Mutating an antibody Fv against Clostridium competence protein ComF

Target, ComF: MPPYKNYAEDQVEHVLKSVLKDYPNICTCQKCLDDMSALALNSIKPKYVVSEEGKIYTTALNEIDKQEEISITAQVIRAVEKVSANPKHHEYR

Starting Fv: VH: QVQLVQSGAEVKKPGSSVKVSCKASGGGERIPRVSWVRQAPGQGLEWMGGIDPSEGTANYAQKFQGRVTITADESTSTAYMELSSLRSEDTAVYYCARGLLILKLFDFWGQGTLVTVSS VL: DIVMTQSPDSLAVSLGERATINCKSSQSLYNEKFQVNAVAWYQQKPGQPPKLLIYWAIVLESGVPDRFSGSGSGTDFTLTISSLQAEDVAVYYCQQTYSLPFTFGQGTKVEIK

Predicted structure:
Amino acid sequence: MPPYKNYAEDQVEHVLKSVLKDYPNICTCQKCLDDMSALALNSIKPKYVVSEEGKIYTTALNEIDKQEEISITAQVIRAVEKVSANPKHHEYR
Amino acid sequence: QVQLVQSGAEVKKPGSSVKVSCKASGGGERIPRVSWVRQAPGQGLEWMGGIDPSEGTANYAQKFQGRVTITADESTSTAYMELSSLRSEDTAVYYCARGLLILKLFDFWGQGTLVTVSS
Amino acid sequence: DIVMTQSPDSLAVSLGERATINCKSSQSLYNEKFQVNAVAWYQQKPGQPPKLLIYWAIVLESGVPDRFSGSGSGTDFTLTISSLQAEDVAVYYCQQTYSLPFTFGQGTKVEIK
């Protein structure tokens, strides 16, 4: 059975690292990072890919779908703002 | 979810001042970034200024510089806009709106406060 | 200050037909850091505050029907309603989010023909 991967997770991880540079004074504990990632992922379309053919398709999609990259960046920013305004790390520690 | 609740309508005389409040709730422990936007009857939207609570620093449109003061009280999660030296042209609905840091858009708005300036 | 000019001032469109609103800025709104255009669109129905529809020129706000879309770059931007519904009767505003002071277009009133 071929492995399946939601490439949107890699996109969110990359964008989140970049976006967090603009928020030096917010909590970035693992719980908050996980909440930010989950919230962003729930707001964007999954991109399931399989095998090495999936790597090729994903690269082509990124070059063609620049507007989707903009949308992902926007959703990550929204997630950071929402989680940082009301962190839940005290509830799960 | 964030809610912004503004103080009630006011009738003022020319030359006086008005102070409108905007209470934020449902958005967490910190007061959000708040801007004030007004709309004269039958007219469009005009940004007056806003406050970043992390800095406590307010920014104003040049048109209102010197007449408007925007403040925030973190203990009550309430922002205030005070407009002085009122004129009949200041008759408008005054909105508070939450602004986001990077996106700089207004995604939640208060219900509006009608300020009427008449003799 | 950046001037935002909308056209037309008013628009009458039959139910189910396409409505198109244009917005032109006095300077480029391209944000190089994020490689986006710093434009937002709002809908305002009578007696209500504005409601965010679109931001960064093309990103649809959560909960906004997908018949709304945004396009454009640089200084020229468009809001499109692909199939006008009765609940879309409102005034629409563009806003530049590029620099202070934030400025709005003068508004476009959309009515059913």
């Amino acid at each position: 059975m071929p492995p399946y991967k939601n490439y949107a997770e890699d996109q969110v991880e990359h964008v989140l690292k970049s976006v967090l540079k603009d928020y030096p004074n917010i909590c970035t504990c693992q719980k908050c990072l996980d909440d930010m990632s989950a919230l962003a992922l729930n707001s964007i379309k999954p991109k399931y890919v399989v095998s090495e053919e999936g790597k090729i398709y994903t690269t082509a999609l990124n070059e063609i779908d620049k507007q989707e990259e903009i949308s992902i960046t926007a959703q990550v920013i929204r997630a950071v703002e929402k989680v940082s305004a009301n962190p839940k790390h005290h509830e799960y520690r | 979810q964030v809610q912004l609740v503004q103080s009630g309508a006011e009738v003022k005389k020319p030359g006086s001042s008005v102070k409108v409040s905007c209470k934020a709730s449902g958005g967490g422990e910190r007061i959000p970034r708040v801007s004030w936007v007004r709309q004269a009857p039958g007219q469009g939207l005009e940004w007056m200024g806003g406050i970043d609570p992390s800095e406590g620093t307010a920014n104003y449109a040049q048109k209102f510089q010197g007449r408007v003061t925007i403040t925030a009280d973190e203990s009550t999660s309430t922002a205030y806009m005070e407009l002085s030296s009122l004129r009949s042209e200041d008759t408008a609905v005054y909105y508070c709106a939450r602004g986001l840091l990077i996106l700089k858009l207004f995604d939640f708005w208060g219900q509006g406060t009608l300020v009427t300036v008449s003799s | 200050d950046i001037v935002m000019t909308q056209s037309p001032d008013s628009l009458a469109v039959s139910l189910g037909e396409r409505a198109t609103i244009n917005c032109k800025s006095s300077q480029s709104l391209y944000n190089e850091k994020f490689q986006v255009n710093a434009v937002a669109w709002y809908q305002q129905k009578p007696g209500q505050p504005p409601k965010l529809l679109i931001y960064w020129a093309i990103v649809l706000e959560s909960g906004v029907p997908d018949r709304f879309s945004g396009s454009g770059s640089g200084t020229d931007f468009t809001l499109t309603i692909s199939s006008l519904q009765a609940e879309d009767v409102a005034v629409y505003y563009c806003q530049q989010t590029y620099s202070l002071p934030f400025t709005f277009g003068q508004g476009t009133k959309v009515e059913i023909k």

Binder residues are marked HC (heavy chain) or LC (light chain) and numbered sequentially along each chain, not by an antibody scheme. Residues without a chain label belong to ComF. Every structure and binding effect described here is a computational prediction, not a measurement.

The site centers on a ComF helix carrying a largely nonpolar patch (I70, T73, A74, I77), followed by charged R78 and E81. D22 and Y23 lie alongside. In the starting model, the LC covers much of the patch, CDR-H3 sits around I77, R78 and E81, and CDR-H1 reaches A85. Each trial mutates the best design so far, called the template.

1. LC F34Y/V36P/I58V. In CDR-L1, LC F34 grazes D22, T73 and I77, and LC V36 rests on I70; LC I58 in CDR-L2 touches Q67 and I70. The modelled interface is plausibly less stable, so the template stays. The tyrosine hydrogen-bonds to D22 and meets T73, but neither the proline nor the new valine holds I70. Uncovering that hydrophobic side chain may cost more than the polar contact repays.

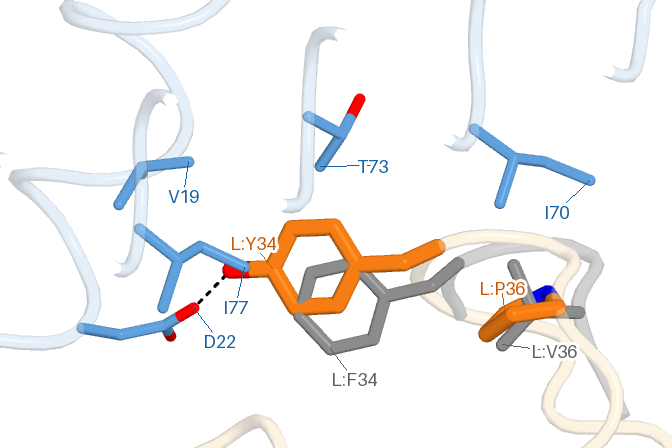
LC F34Y/V36P near D22, I70, T73 and I77, with old side chains gray, new ones orange and target residues blue. Only one of the repeated predictions is pictured each time, with dashes for its possible hydrogen bonds; only those that persist from model to model count as bonds in the text.

2. HC L101R with LC F34T/Y55K. HC L101 in CDR-H3 lies against Y23 and bonds to E81 through its backbone. LC F34 makes only glancing contact, while framework residue LC Y55 covers A74 and hydrogen-bonds to Q75. The computed verdict is strongly detrimental, and nothing is kept. No reliable bound arrangement emerges, possibly because charges now occupy positions that provided nonpolar packing.

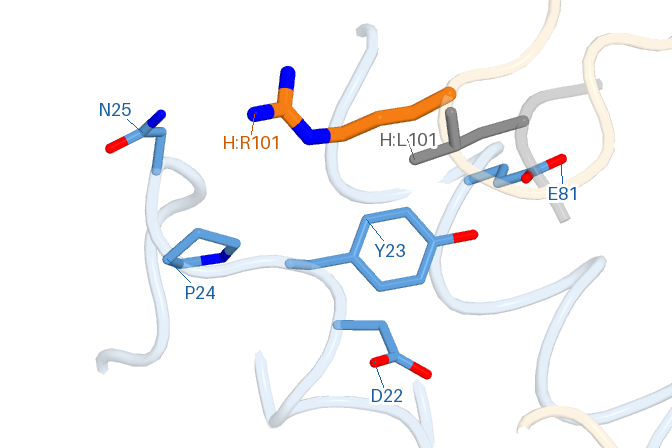
HC L101R with D22, Y23, P24, N25 and E81.

3. HC R33H/I102D. HC R33 in CDR-H1 forms a salt bridge with E81, and HC I102 in CDR-H3 nestles among D22, Y23 and I77. Modelled with ComF, this variant seems a much weaker binder and is dropped. Its placement is uncertain, but an aspartate would presumably fare badly between a hydrophobic surface and acidic D22.

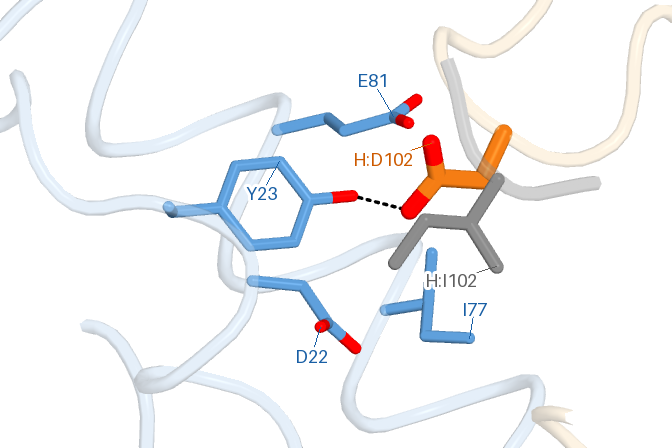
HC I102D among D22, Y23, I77 and E81.

4. HC R30K/D107N with LC I58S. HC R30 in CDR-H1 brushes A85, HC D107 in CDR-H3 pairs with R78, and LC I58 contacts Q67 and I70. The set is expected to weaken the complex greatly, so the template stands. There is no dependable structure to inspect. Neutralizing a partner of R78 is a reasonable suspect, though this trial does not isolate it.

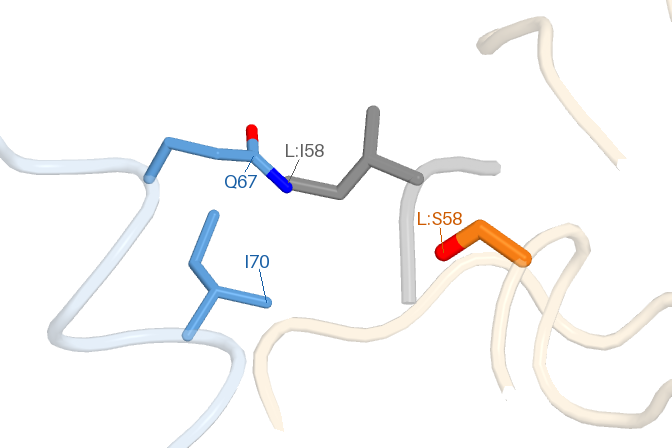
LC I58S beside Q67 and I70.

5. HC G28T/L101I with LC I58S. HC G28 skims A85 and N86, HC L101 touches Y23 and E81, and LC I58 leans on Q67 and I70. In silico this looks like a downgrade, and it is not kept. The isoleucine retains the backbone bond to E81 but leaves Y23, and the serine trades packing for hydrogen bonding to Q67. E81 gains a backbone bond from HC I102 and loses its salt bridge with HC R33. Lost packing may outweigh the new bonds.

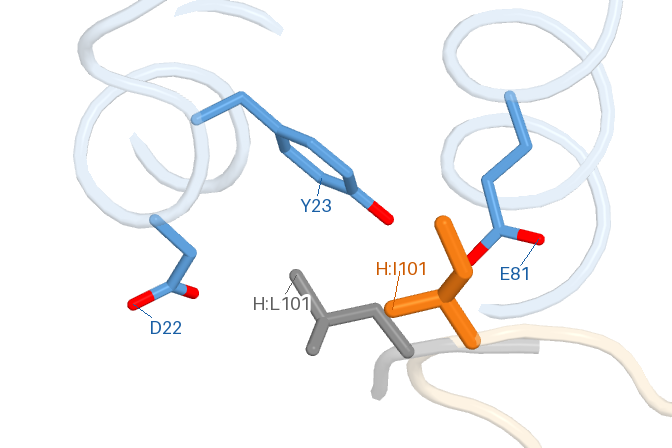
HC L101I with D22, Y23 and E81.

6. HC R30S with LC F34L. Both original residues make marginal contact, the arginine with A85 and the phenylalanine with D22, T73 and I77. With these mutations the predicted complex is weaker, leaving the template in place. The serine still brushes A85, while the leucine finds no lasting contact. E81 again exchanges the HC R33 salt bridge for the HC I102 backbone bond. These peripheral residues may help position their loops.

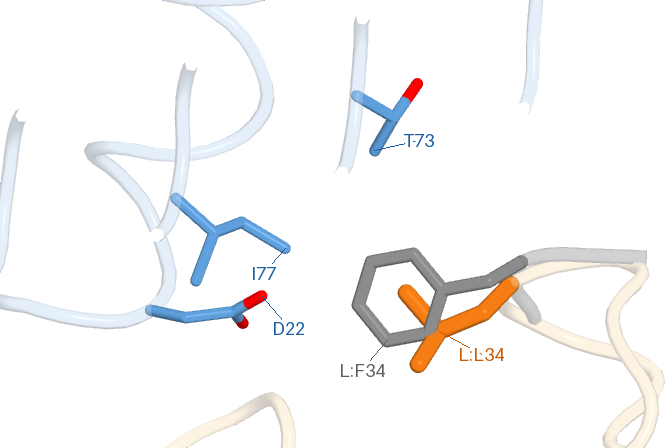
LC F34L near D22, T73 and I77.

7. HC G27A/L100F with LC Y55W. HC G27 lightly touches A85 and N86, HC L100 in CDR-H3 rests on E81, and LC Y55 meets A74 and Q75. The computed interface is plausibly less stable, and the set is discarded. The phenylalanine spreads over R78, E81 and K82, and the tryptophan over A74, Q75 and R78. The alanine has no steady contact, and E81 changes partners as in trial 6. The larger rings may crowd charged groups that need water or polar partners.

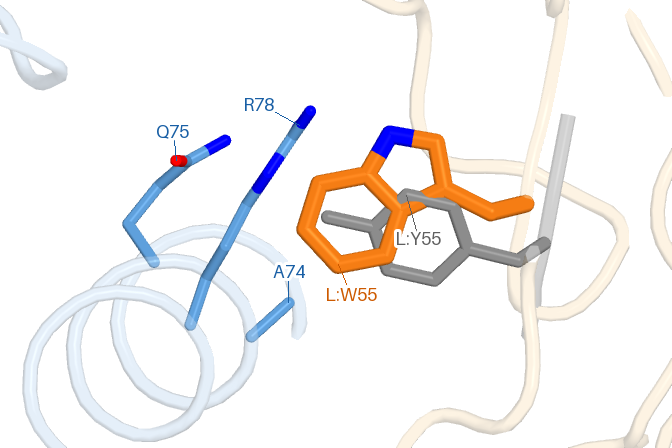
LC Y55W beside A74, Q75 and R78.

8. HC R30H/D107I with LC Y55D. HC R30 grazes A85, HC D107 bridges to R78, and LC Y55 contacts A74 and Q75. The prediction is heavily detrimental, so the template is unchanged. The model cannot place this Fv with confidence. Removing both a counter-charge for R78 and the ring over A74 could explain that.

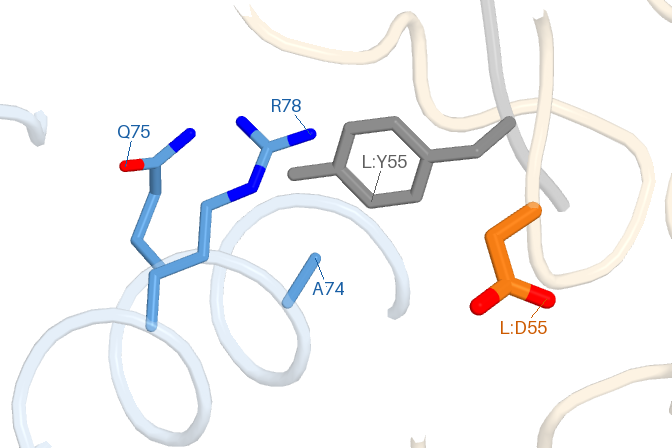
LC Y55D with A74, Q75 and R78.

9. HC P53V/G99T. These positions, in CDR-H2 and CDR-H3 respectively, have no persistent contact with ComF. The modelled variant seems a stronger binder and becomes the template. Neither new residue engages the target, but CDR-H1 gains contacts: the HC G27 backbone bonds to N86, HC E29 pairs with K82, and HC R30 bonds to A85 backbone to backbone. The effect is probably indirect, through how the loops settle.

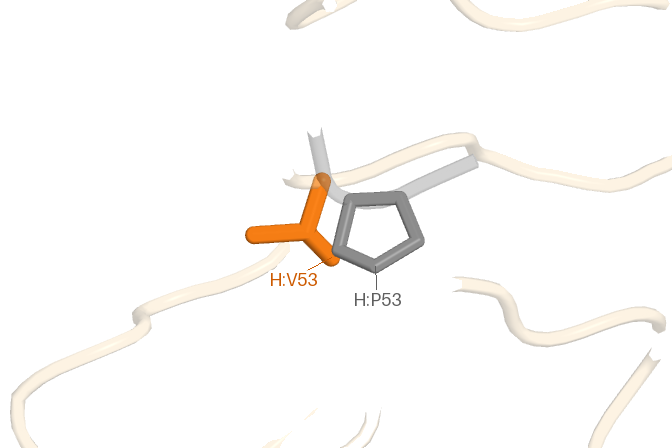
HC P53V, with no target residue close enough to draw.

10. HC G28K/R33Q/L100T. HC G28 skims A85 and N86, HC R33 pairs with E81, and HC L100 now lies against R78 and E81. The combination is expected to strengthen the complex and is carried forward. The lysine remains peripheral, the glutamine gives up the salt bridge, and the threonine only brushes E81. However, HC L101 now packs against E81, the HC I102 backbone bonds to it, and HC L105 meets R78. Contacts from HC G27 to N86, HC L101 to Y23 and HC I102 to D22 disappear. Less bulk around E81 may let CDR-H3 seat better on the helix.

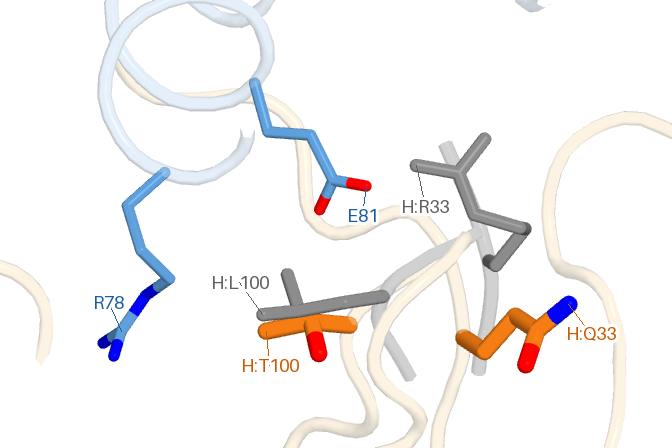
HC L100T/R33Q near R78 and E81.

11. HC L101I/F106L with LC I58S. HC L101 packs against and bonds to E81, HC F106 in CDR-H3 has no steady target contact, and LC I58 touches Q67 and I70. Checked in silico, this looks like an upgrade and becomes the template. HC I101 reaches I26, LC S58 hydrogen-bonds to Q67, HC T100 hydrogen-bonds to E81, and HC I102 adds V80. The HC E29 bridge to K82 and a bond from LC Y55 to R78 are lost. HC L101I and LC I58S also appeared in the unfavorable trial 5, so their value likely depends on the accompanying residues.

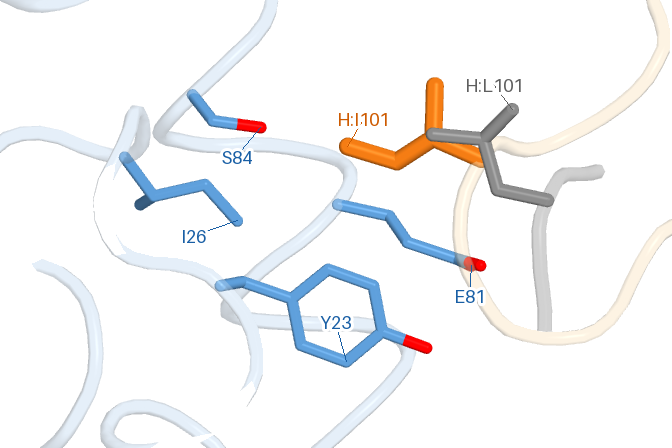
HC L101I with Y23, I26, E81 and S84.

12. LC Y30F/A38V/S99E. The first two positions are in CDR-L1 and the third is in CDR-L3, and none consistently touches ComF. With these mutations the predicted complex is about the same, so the template stays. The replacements also make no steady contact, which probably explains why they are tolerated.

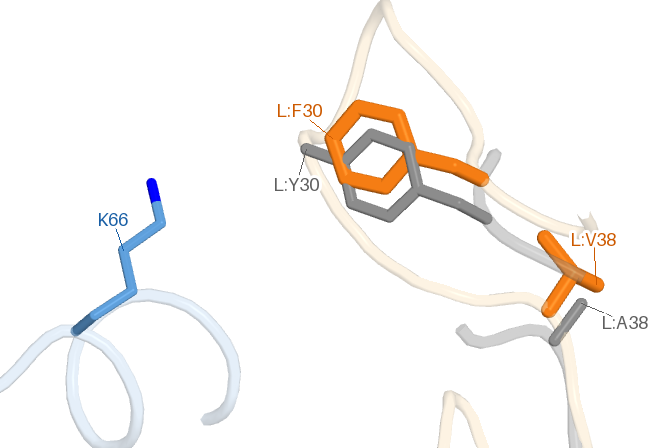
LC Y30F/A38V with K66.

13. LC F34L/Q35N/Y55R. In this template LC F34 rests on I77, LC Q35 grazes K66 and I70, and LC Y55 covers A74 and R78. The interface is predicted to be far less stable, and the set is dropped. No trustworthy binding geometry results. The arginine may repel R78, while removing both rings could strip packing from the helix.

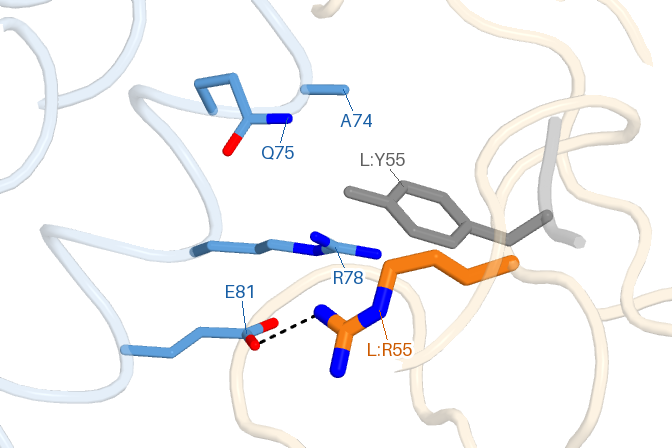
LC Y55R near A74, Q75, R78 and E81.

14. HC I102L/L105W. HC I102 fits among Y23, I77, V80 and E81, with a backbone bond to E81, and HC L105 leans on R78. The computed verdict is severely detrimental, so the template holds. The bound arrangement is unresolved. Both replacements are hydrophobic, which points to shape: leucine branches differently from isoleucine, and tryptophan may be too large.

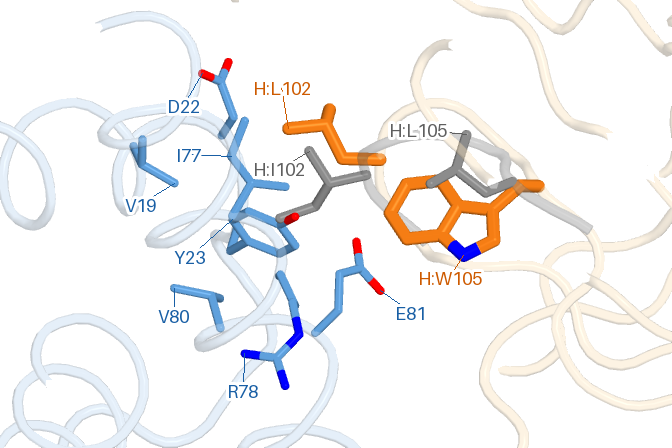
HC I102L/L105W with Y23, I77, R78, V80 and E81.

15. HC L103R with LC K33R/S58T. HC L103 in CDR-H3 covers I77 and R78 and bonds to E81 through its backbone. LC K33 in CDR-L1 pairs with D22, and LC S58 bonds to Q67. In the model this seems a far weaker binder, and it is not kept. Its position on ComF is uncertain. Arginine beside I77 and R78 is the likeliest problem, although the milder LC mutations cannot be cleared.

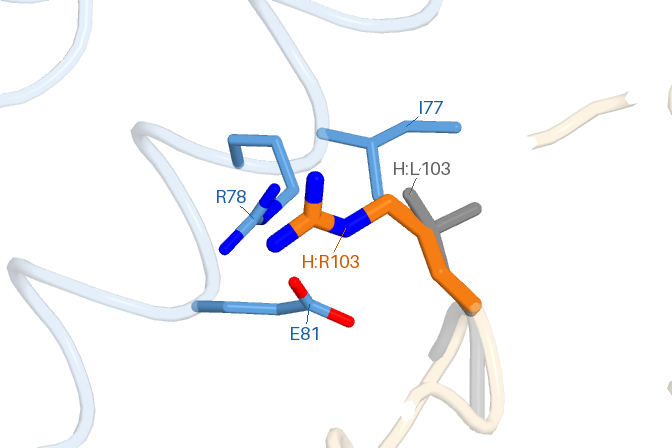
HC L103R near I77, R78 and E81, with the variant laid onto the template's pose.

The best design overall comes from trial 11 and carries HC G28K/R33Q/P53V/G99T/L100T/L101I/F106L with LC I58S. It is predicted to bind far better than the starting Fv, and its interface is modelled with confidence.

Final Fv: VH: QVQLVQSGAEVKKPGSSVKVSCKASGGKERIPQVSWVRQAPGQGLEWMGGIDVSEGTANYAQKFQGRVTITADESTSTAYMELSSLRSEDTAVYYCARTTIILKLLDFWGQGTLVTVSS VL: DIVMTQSPDSLAVSLGERATINCKSSQSLYNEKFQVNAVAWYQQKPGQPPKLLIYWASVLESGVPDRFSGSGSGTDFTLTISSLQAEDVAVYYCQQTYSLPFTFGQGTKVEIK

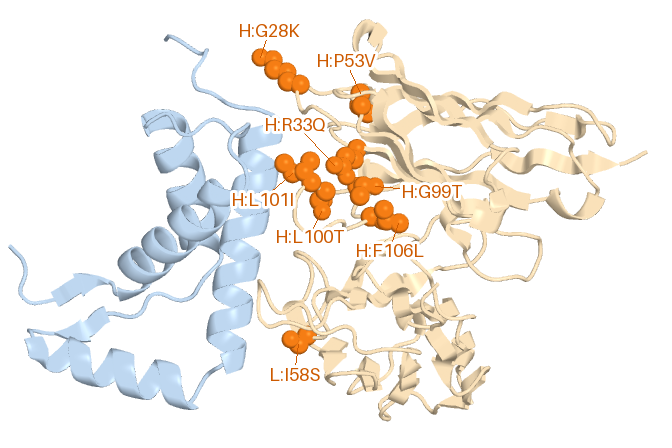
The final complex, with ComF pale blue, the Fv pale orange and side chains that differ from the start as orange spheres.

So what does ComF want? The predictions favor a closely fitted aliphatic CDR-H3: HC I101 on I26, HC I102 among Y23, I77 and V80, HC L103 on I77 and R78, and HC L105 on R78. They favor hydrogen bonds to E81 from small, polar HC T100 and the backbone of HC I102 and HC L103, a setting in which the HC R33 salt bridge is dispensable. HC V53 and HC T99 appear to help indirectly as a pair, with CDR-H1 lying against A85.

The favored design also keeps acidic HC D107 and LC E61 beside R78, and basic LC K33 beside D22. Aromatic LC F34, LC Y55 and LC W56, with the smaller LC V36 and LC V59, cover the nonpolar patch, while LC S58 offers Q67 a hydroxyl.

The predictions disfavor sets that put charge at HC 101 to 103 or LC 55, remove the acid at HC 107, replace LC F34, or add large rings at HC 100 or HC 105. Since every trial combines mutations, these preferences for individual positions remain inferences.